Engineer: The target is a YdhG-like domain-containing protein from Streptococcus, with this sequence: MKEDSQAVKNYIDMHHVAHRDFLLRLRSMIKAYLPSSCEGIAWSMPSYWQNTYLIHFQAFKHHVNVYVGPEAVAYLQENYPELSFTKRGFQLRYDQEIPTNPLRAVCQWQLQKYGDNDEA

The starting nanobody, numbered sequentially along its chain, is: QVQLQESGGGLVQAGGSLKLSCTASGLIRRINIMGWFRQIARKKREFVASIAVIIGITNYLDSVKGRFIISRDDAKNTLYLQMNSLKPEDTAVYYCAAIRGDEEKFEEGKVDYWGQGTQVTVSS

In silico complex, binder last:
């Protein structure tokens, strides 16, 4: 994946002004927890790559979907059952606090599972 | 590497249904997109359906939309293709396929791993 932080900024800037601070904070937290990942746009949404796609987020009118995949969802369901899960991630409302501990935990889990190069 | 094993093919009457399975094994961590191609006798392989493993976005060949449903059982690392309302023109060898890396599109030239294929024959 090619690094494209400007495309992610442009994505955030095209959304309602009332939601931009939330999206910027979410972006900032993901970058902090995945510091060696490439950031860009894939499937028309912010996406974070290190050897594979680790996390994406997609902004909707009333919420944000965070995609981590079903294995990461199973991990989160066991450890952070309070999240609003989907099959492949979880949802955040714009009027809630971003859940720091679950987000950090799932980013760490993704790095441990997928973030290193496969060794033959 | 990654090995893909298809099953579930066979002979079925027109209007019938079949469910294909494809189990992935080996170094599957980096599979990004999985899907199905089919090869009708003496023709080029054509795209049938795909699913992005993380985000779950699906795509279908227009002629199978509404009849075929792609899905995954992530715990079993198994890809499915539910084929309903089958027609004689669906007769083909069906290949499971997987793409690693950062591709967004499920294109034949980008496939990293192929299954051996399973025959589906739809009689009139």
């Amino acid at each position: 994946m090619k690094e494209d932080s400007q495309a992610v900024k442009n994505y955030i800037d095209m959304h309602h002004v009332a939601h931009r601070d939330f999206l910027l904070r979410l972006r900032s937290m993901i970058k902090a927890y995945l510091p060696s990942s490439c950031e860009g746009i894939a499937w028309s949404m912010p996406s974070y790559w290190q050897n594979t796609y680790l996390i994406h987020f997609q902004a909707f009118k009333h919420h944000v979907n965070v995609y981590v995949g079903p294995e990461a969802v199973a991990y989160l369901q066991e450890n952070y059952p309070e999240l609003s899960f989907t099959k492949r991630g979880f949802q955040l409302r714009y009027d809630q606090e971003i859940p720091t501990n679950p987000l950090r935990a799932v980013c760490q889990w993704q790095l441990q599972k997928y973030g290193d190069n496969d060794e033959a | 590497q990654v090995q893909l094993q298809e099953s579930g093919g066979g002979l079925v009457q027109a209007g019938g249904s079949l469910k294909l399975s494809c189990t992935a094994s080996g170094l599957i961590r980096r599979i990004n997109i999985m899907g199905w191609f089919r090869q009708i006798a003496r023709k080029k392989r054509e795209f049938v359906a795909s699913i992005a493993v993380i985000i779950g976005i699906t795509n279908y060949l227009d002629s199978v939309k509404g009849r075929f449903i792609i899905s995954r059982d992530d715990a079993k690392n198994t890809l499915y293709l539910q084929m309903n309302s089958l027609k004689p023109e669906d007769t083909a060898v069906y290949y499971c396929a997987a793409i690693r890396g950062d591709e967004e599109k499920f294109e034949e030239g980008k496939v990293d791993y192929w299954g051996q294929g399973t025959q589906v024959t739809v009689s009139s």

Analyst: Every structure and binding outcome here is a prediction from modeled complexes, not a measurement.

Engineer: Is the E104Y variant predicted to be a poorer binder than the starting design?

Analyst: Yes, poorer, so the start remains our baseline. In CDR3, E104 rests against target A42 and W43 and hydrogen-bonds to the W43 backbone. Tyrosine touches both but bonds through its own backbone instead, while binder I57 loses contact with W43. The ring seems a poor replacement for the carboxylate.

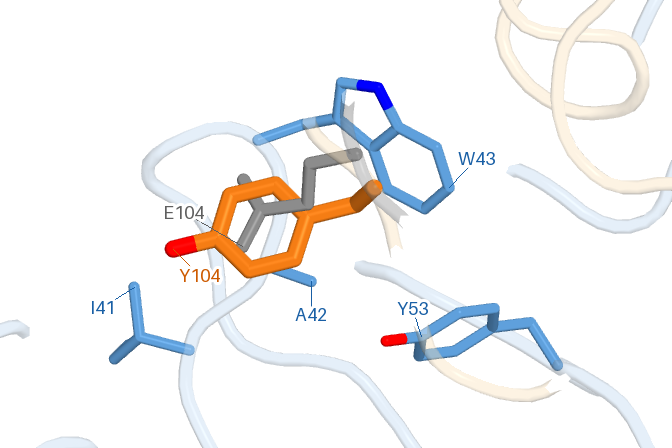
E104Y near target A42 and W43, with the old side chain gray, the new one orange and target residues blue. Each close-up shows one of several predicted models, with close polar atoms joined by dashes; some don't hold up in repeat predictions, and the text doesn't count them.

Engineer: Which direction does predicted affinity move with G101W?

Analyst: Sharply downward. This CDR3 glycine only grazes target W49 and Y53, and with tryptophan there is no reliable docked arrangement. The loop may lack room for a side chain, or need glycine's backbone freedom.

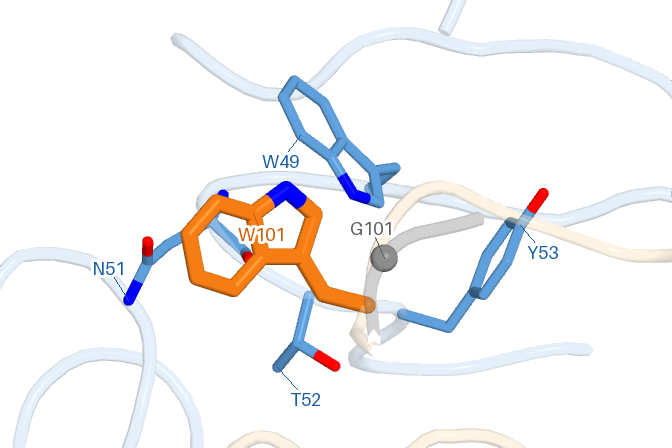
G101W near target W49 and Y53.

Engineer: Does the modeled N32Y/A52M variant bind less well than the baseline?

Analyst: Yes, much less well. N32 in CDR1 lies against target W43 and Y53, and A52 in CDR2 also meets W43. With both enlarged, the binder cannot be placed with confidence. Crowding around W43 is plausible, but either substitution could be responsible.

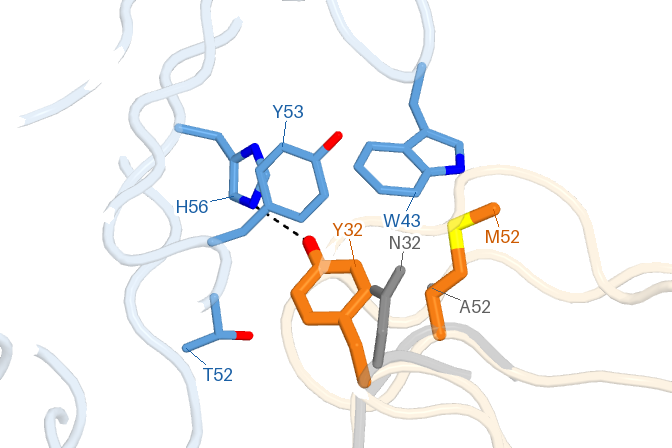
N32Y/A52M near target W43, Y53 and H56.

Engineer: Were the binder to carry I54F/E103Q, how would it fare?

Analyst: Likely better, and this becomes the baseline. In CDR2, I54 contacts target Y67, V68 and G69; phenylalanine keeps those and reaches Y53, L54 and H56. Position 103 in CDR3 loses its charge but still only brushes W43. Binder R29 also gains a salt bridge to target D118. This variant alone cannot show which substitution helps.

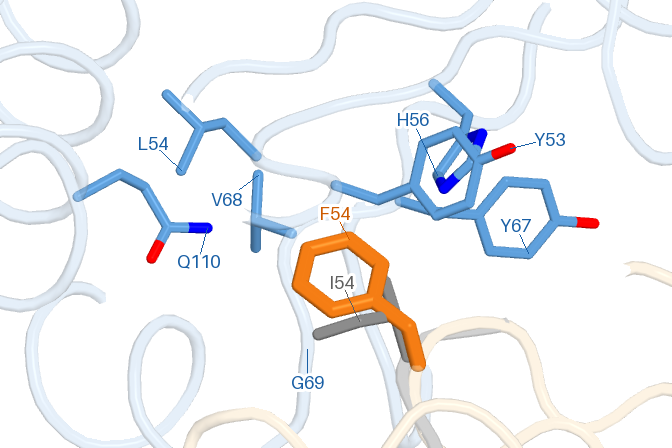
I54F among target Y53, L54, H56, Y67, V68 and G69.

Engineer: Does E104I make the binder stick better in the model?

Analyst: No, predicted binding worsens. Isoleucine still touches target W43 but loses A42, and its hydrocarbon side chain cannot replace glutamate's hydrogen bond to the W43 backbone. As with tyrosine, a more hydrophobic residue does not appear to compensate.

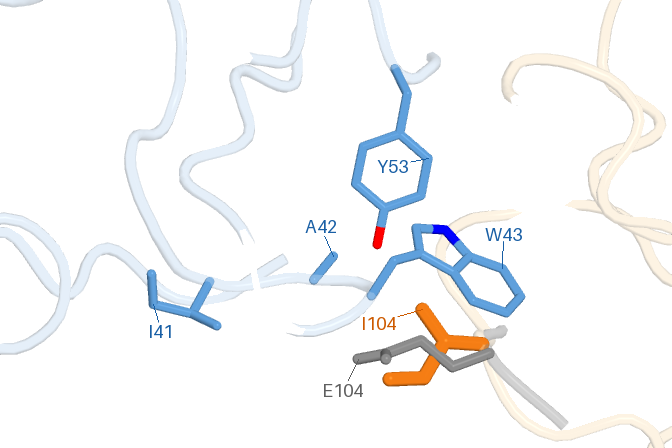
E104I near target A42 and W43.

Engineer: For G101M, what is the direction of any predicted change in binding?

Analyst: Downward, by a wide margin. Glycine's light contact with target W49 and Y53 gives way to a complex with no dependable arrangement. Even a flexible side chain fares badly, which again suggests tight space or a loop shape that needs glycine.

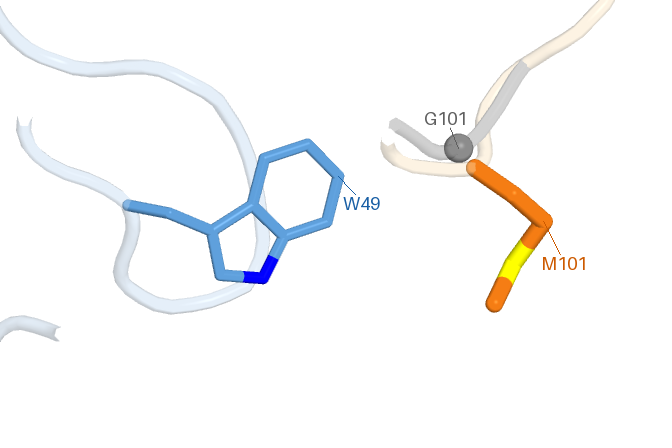
G101M near target W49.

Engineer: Is the F54I variant predicted to be a poorer binder than the baseline?

Analyst: No, about equivalent, and F54 stays. Isoleucine gives up target Y53, L54 and H56 while keeping Y67, V68 and G69. Binder R29 trades its D118 salt bridge for a bond to the target's K113 backbone. The ring's extra contacts seem to add little, hinting that E103Q contributes to the earlier gain, though its contacts don't explain how.

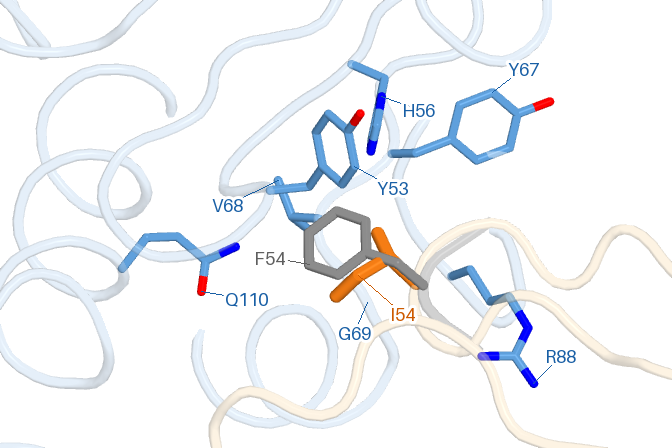
F54I near target Y53, H56, Y67, V68 and G69.

Engineer: Which way does E104R move predicted affinity?

Analyst: Steeply downward. Arginine keeps target A42 and bonds to the I41 backbone, but loses both the packing and the hydrogen bond at W43. Its group donates hydrogen bonds where glutamate's accepts them, so this spot probably wants an acceptor.

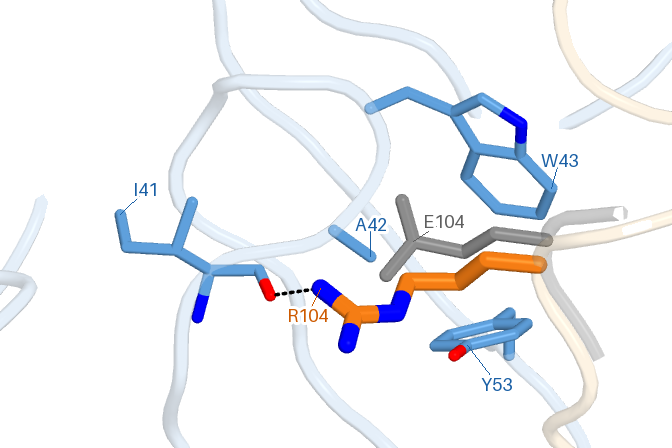
E104R near target I41, A42 and W43.

Engineer: Does the modeled I33P variant bind less well?

Analyst: Yes, less well. I33 in CDR1 leans on target W43, whereas proline makes no lasting contact. Binder N32 also loses target Y53, and binder D102 rearranges its hydrogen bonds, leaving target M1 and gaining T52. Proline probably both removes hydrophobic contact and distorts the loop.

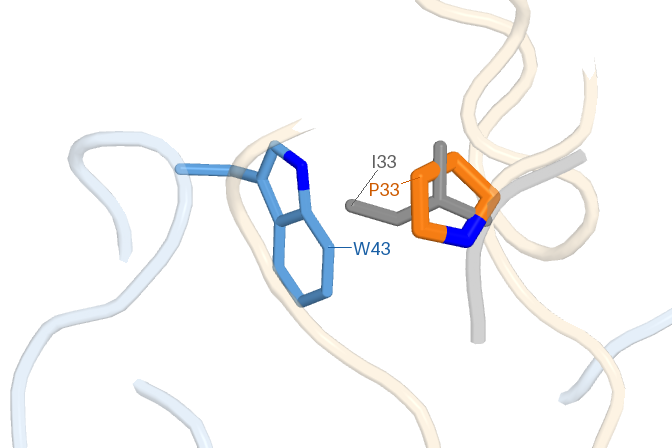
I33P near target W43.

Engineer: How would the binder fare with I55P?

Analyst: Likely far worse. I55 in CDR2 sits among target W43, H56 and Y67, and proline keeps only W43 and Y67. New hydrogen bonds from binder R29 and E104 do not make up for it. Losing H56 alone seems too little for such a drop, so proline's backbone restriction may matter too.

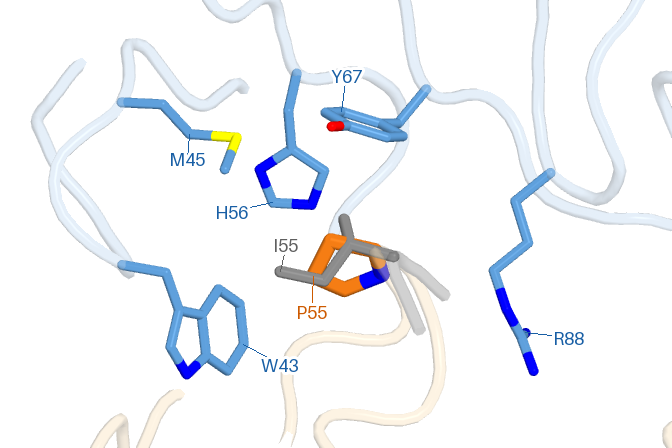
I55P among target W43, H56 and Y67.

Engineer: Does F54M make the binder stick better in the model?

Analyst: Yes, predicted binding improves, making this the baseline. Methionine keeps target Y53, L54, H56 and V68 but lets go of Y67 and G69. The gain therefore isn't from touching more residues; a flexible hydrophobic chain may fit this patch better than a rigid ring or branched isoleucine.

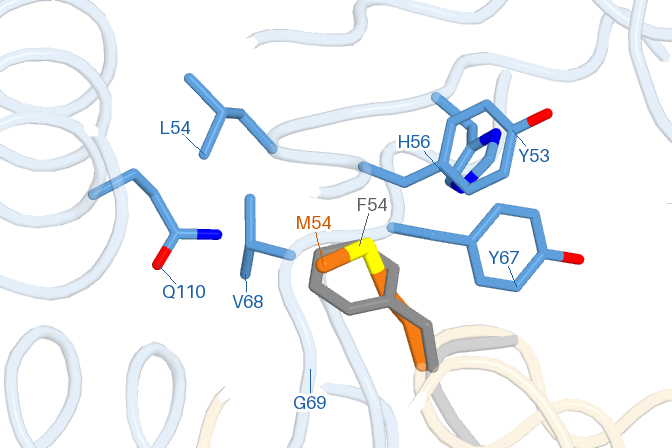
F54M among target Y53, L54, H56 and V68.

Engineer: For R29K, in which direction does predicted binding change?

Analyst: Upward, and we carry it forward. In CDR1, R29 lies against target Y114 and pairs with D118, while lysine contacts E119 instead. Its neighbor R30 gives up its own D118 salt bridge and hydrogen-bonds to target Q110 and the Y53 and V68 backbones. Framework D74 loses its bridge to target R88. The benefit may be indirect, coming from R30's new bonds.

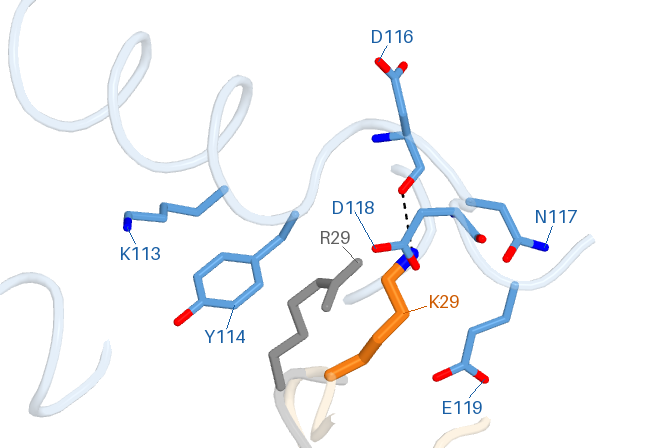
R29K near target Y114, D118 and E119.

Engineer: Is K29R/N32Q predicted to give a poorer binder than the baseline?

Analyst: Yes, much poorer. R29 leaves target E119 for Y114 and the K113 backbone, and binder R30 swaps its three new bonds for ones to the target's Y114 and D116 backbones. Q32 keeps target Y53 and gains W49 and T52, but loses W43. The drop exceeds the earlier gain from R29K, so the longer amide at 32 probably adds to the cost.

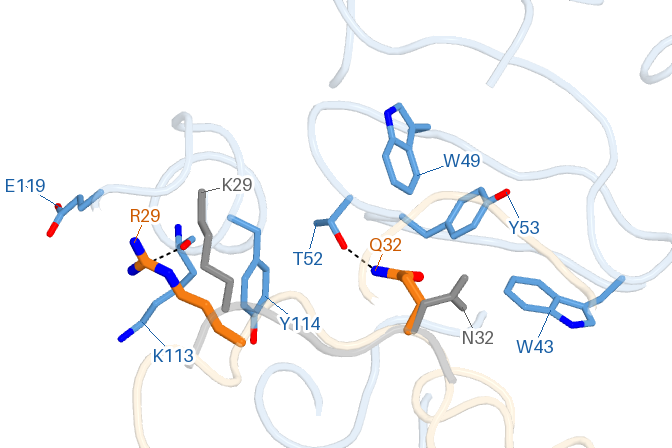
K29R/N32Q near target W43, W49, T52, Y53, Y114 and E119.

Engineer: Where does predicted affinity go with V53R?

Analyst: Downward. This CDR2 position keeps its backbone hydrogen bond to target R88, and arginine adds a salt bridge to E71. However, binder R30 loses its bonds to target Y53, V68 and Q110, which may outweigh the new charge pair.

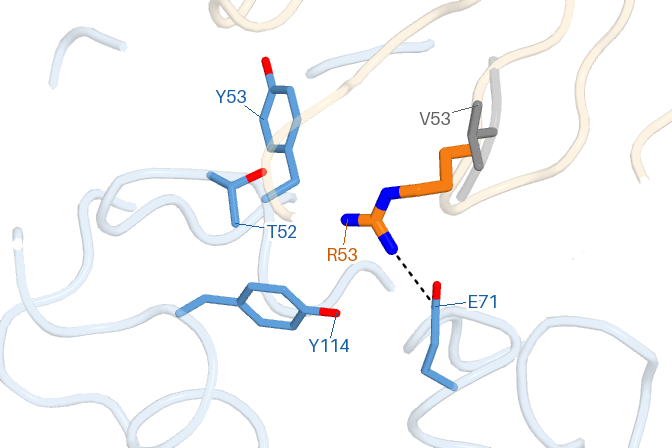
V53R near target Y53 and E71.

Engineer: Does the modeled I55Y/G101P variant bind less well?

Analyst: Yes, far less well. In the baseline, I55 nestles among target W43, M45, H56 and Y67, and G101 just skims W49. The variant has no trustworthy placement. Tyrosine may crowd that cluster and proline may bend CDR3, but the effects can't be separated.

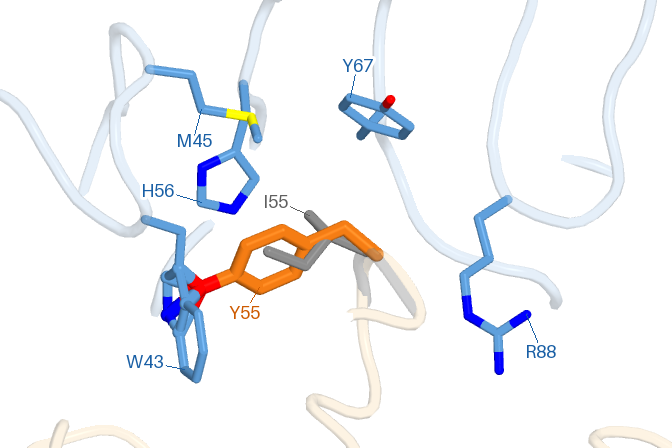
I55Y among target W43, M45, H56 and Y67.

Engineer: Were the binder to carry M54R, how would it fare?

Analyst: Likely worse. Arginine hydrogen-bonds to the backbones of target Y53, L54 and V68, but retains only Y53 of methionine's packing partners. Binder R30 loses its bonds to Y53, V68 and Q110, so the two arginines may compete for the same backbone oxygens.

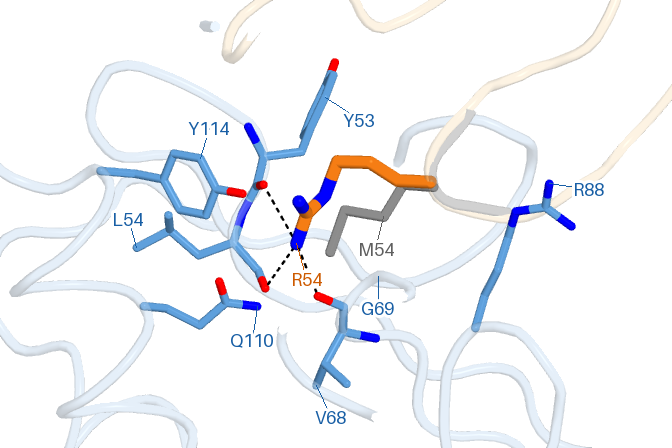
M54R near target Y53, L54, V68 and Q110.

Engineer: Which design comes out best overall?

Analyst: R29K/I54M/E103Q, predicted to bind far better than the start, with a confidently modeled interface: QVQLQESGGGLVQAGGSLKLSCTASGLIKRINIMGWFRQIARKKREFVASIAVMIGITNYLDSVKGRFIISRDDAKNTLYLQMNSLKPEDTAVYYCAAIRGDQEKFEEGKVDYWGQGTQVTVSS

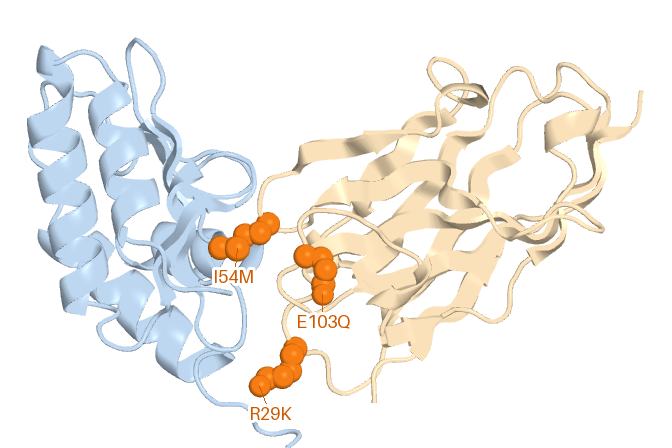
The final complex, with the target pale blue, the binder pale orange and side chains that differ from the start as orange spheres.

Engineer: What does this target want from a binder?

Analyst: The predictions favor a close fit around target W43, made by binder N32, I33, A52, I55, I57 and E104. They prefer isoleucine to proline at 33 and 55, and glutamate at 104, accepting a backbone hydrogen bond, to tyrosine, isoleucine or arginine. Keeping 32 and 52 small looks prudent, although that evidence comes from paired substitutions.

At 54 they favor flexible, hydrophobic methionine against target Y53, L54, H56 and V68. Lysine at 29 seems to let R30 bond to target Y53, V68 and Q110, and arginine at 53 or 54 disrupts those bonds. In CDR3 they favor glycine at 101 and, tentatively, glutamine at 103, with the untested D102 holding target M1, W49 and Y53. Above all, they argue against replacing G101, or adding polar contacts at the expense of the W43 packing and R30's hydrogen bonds.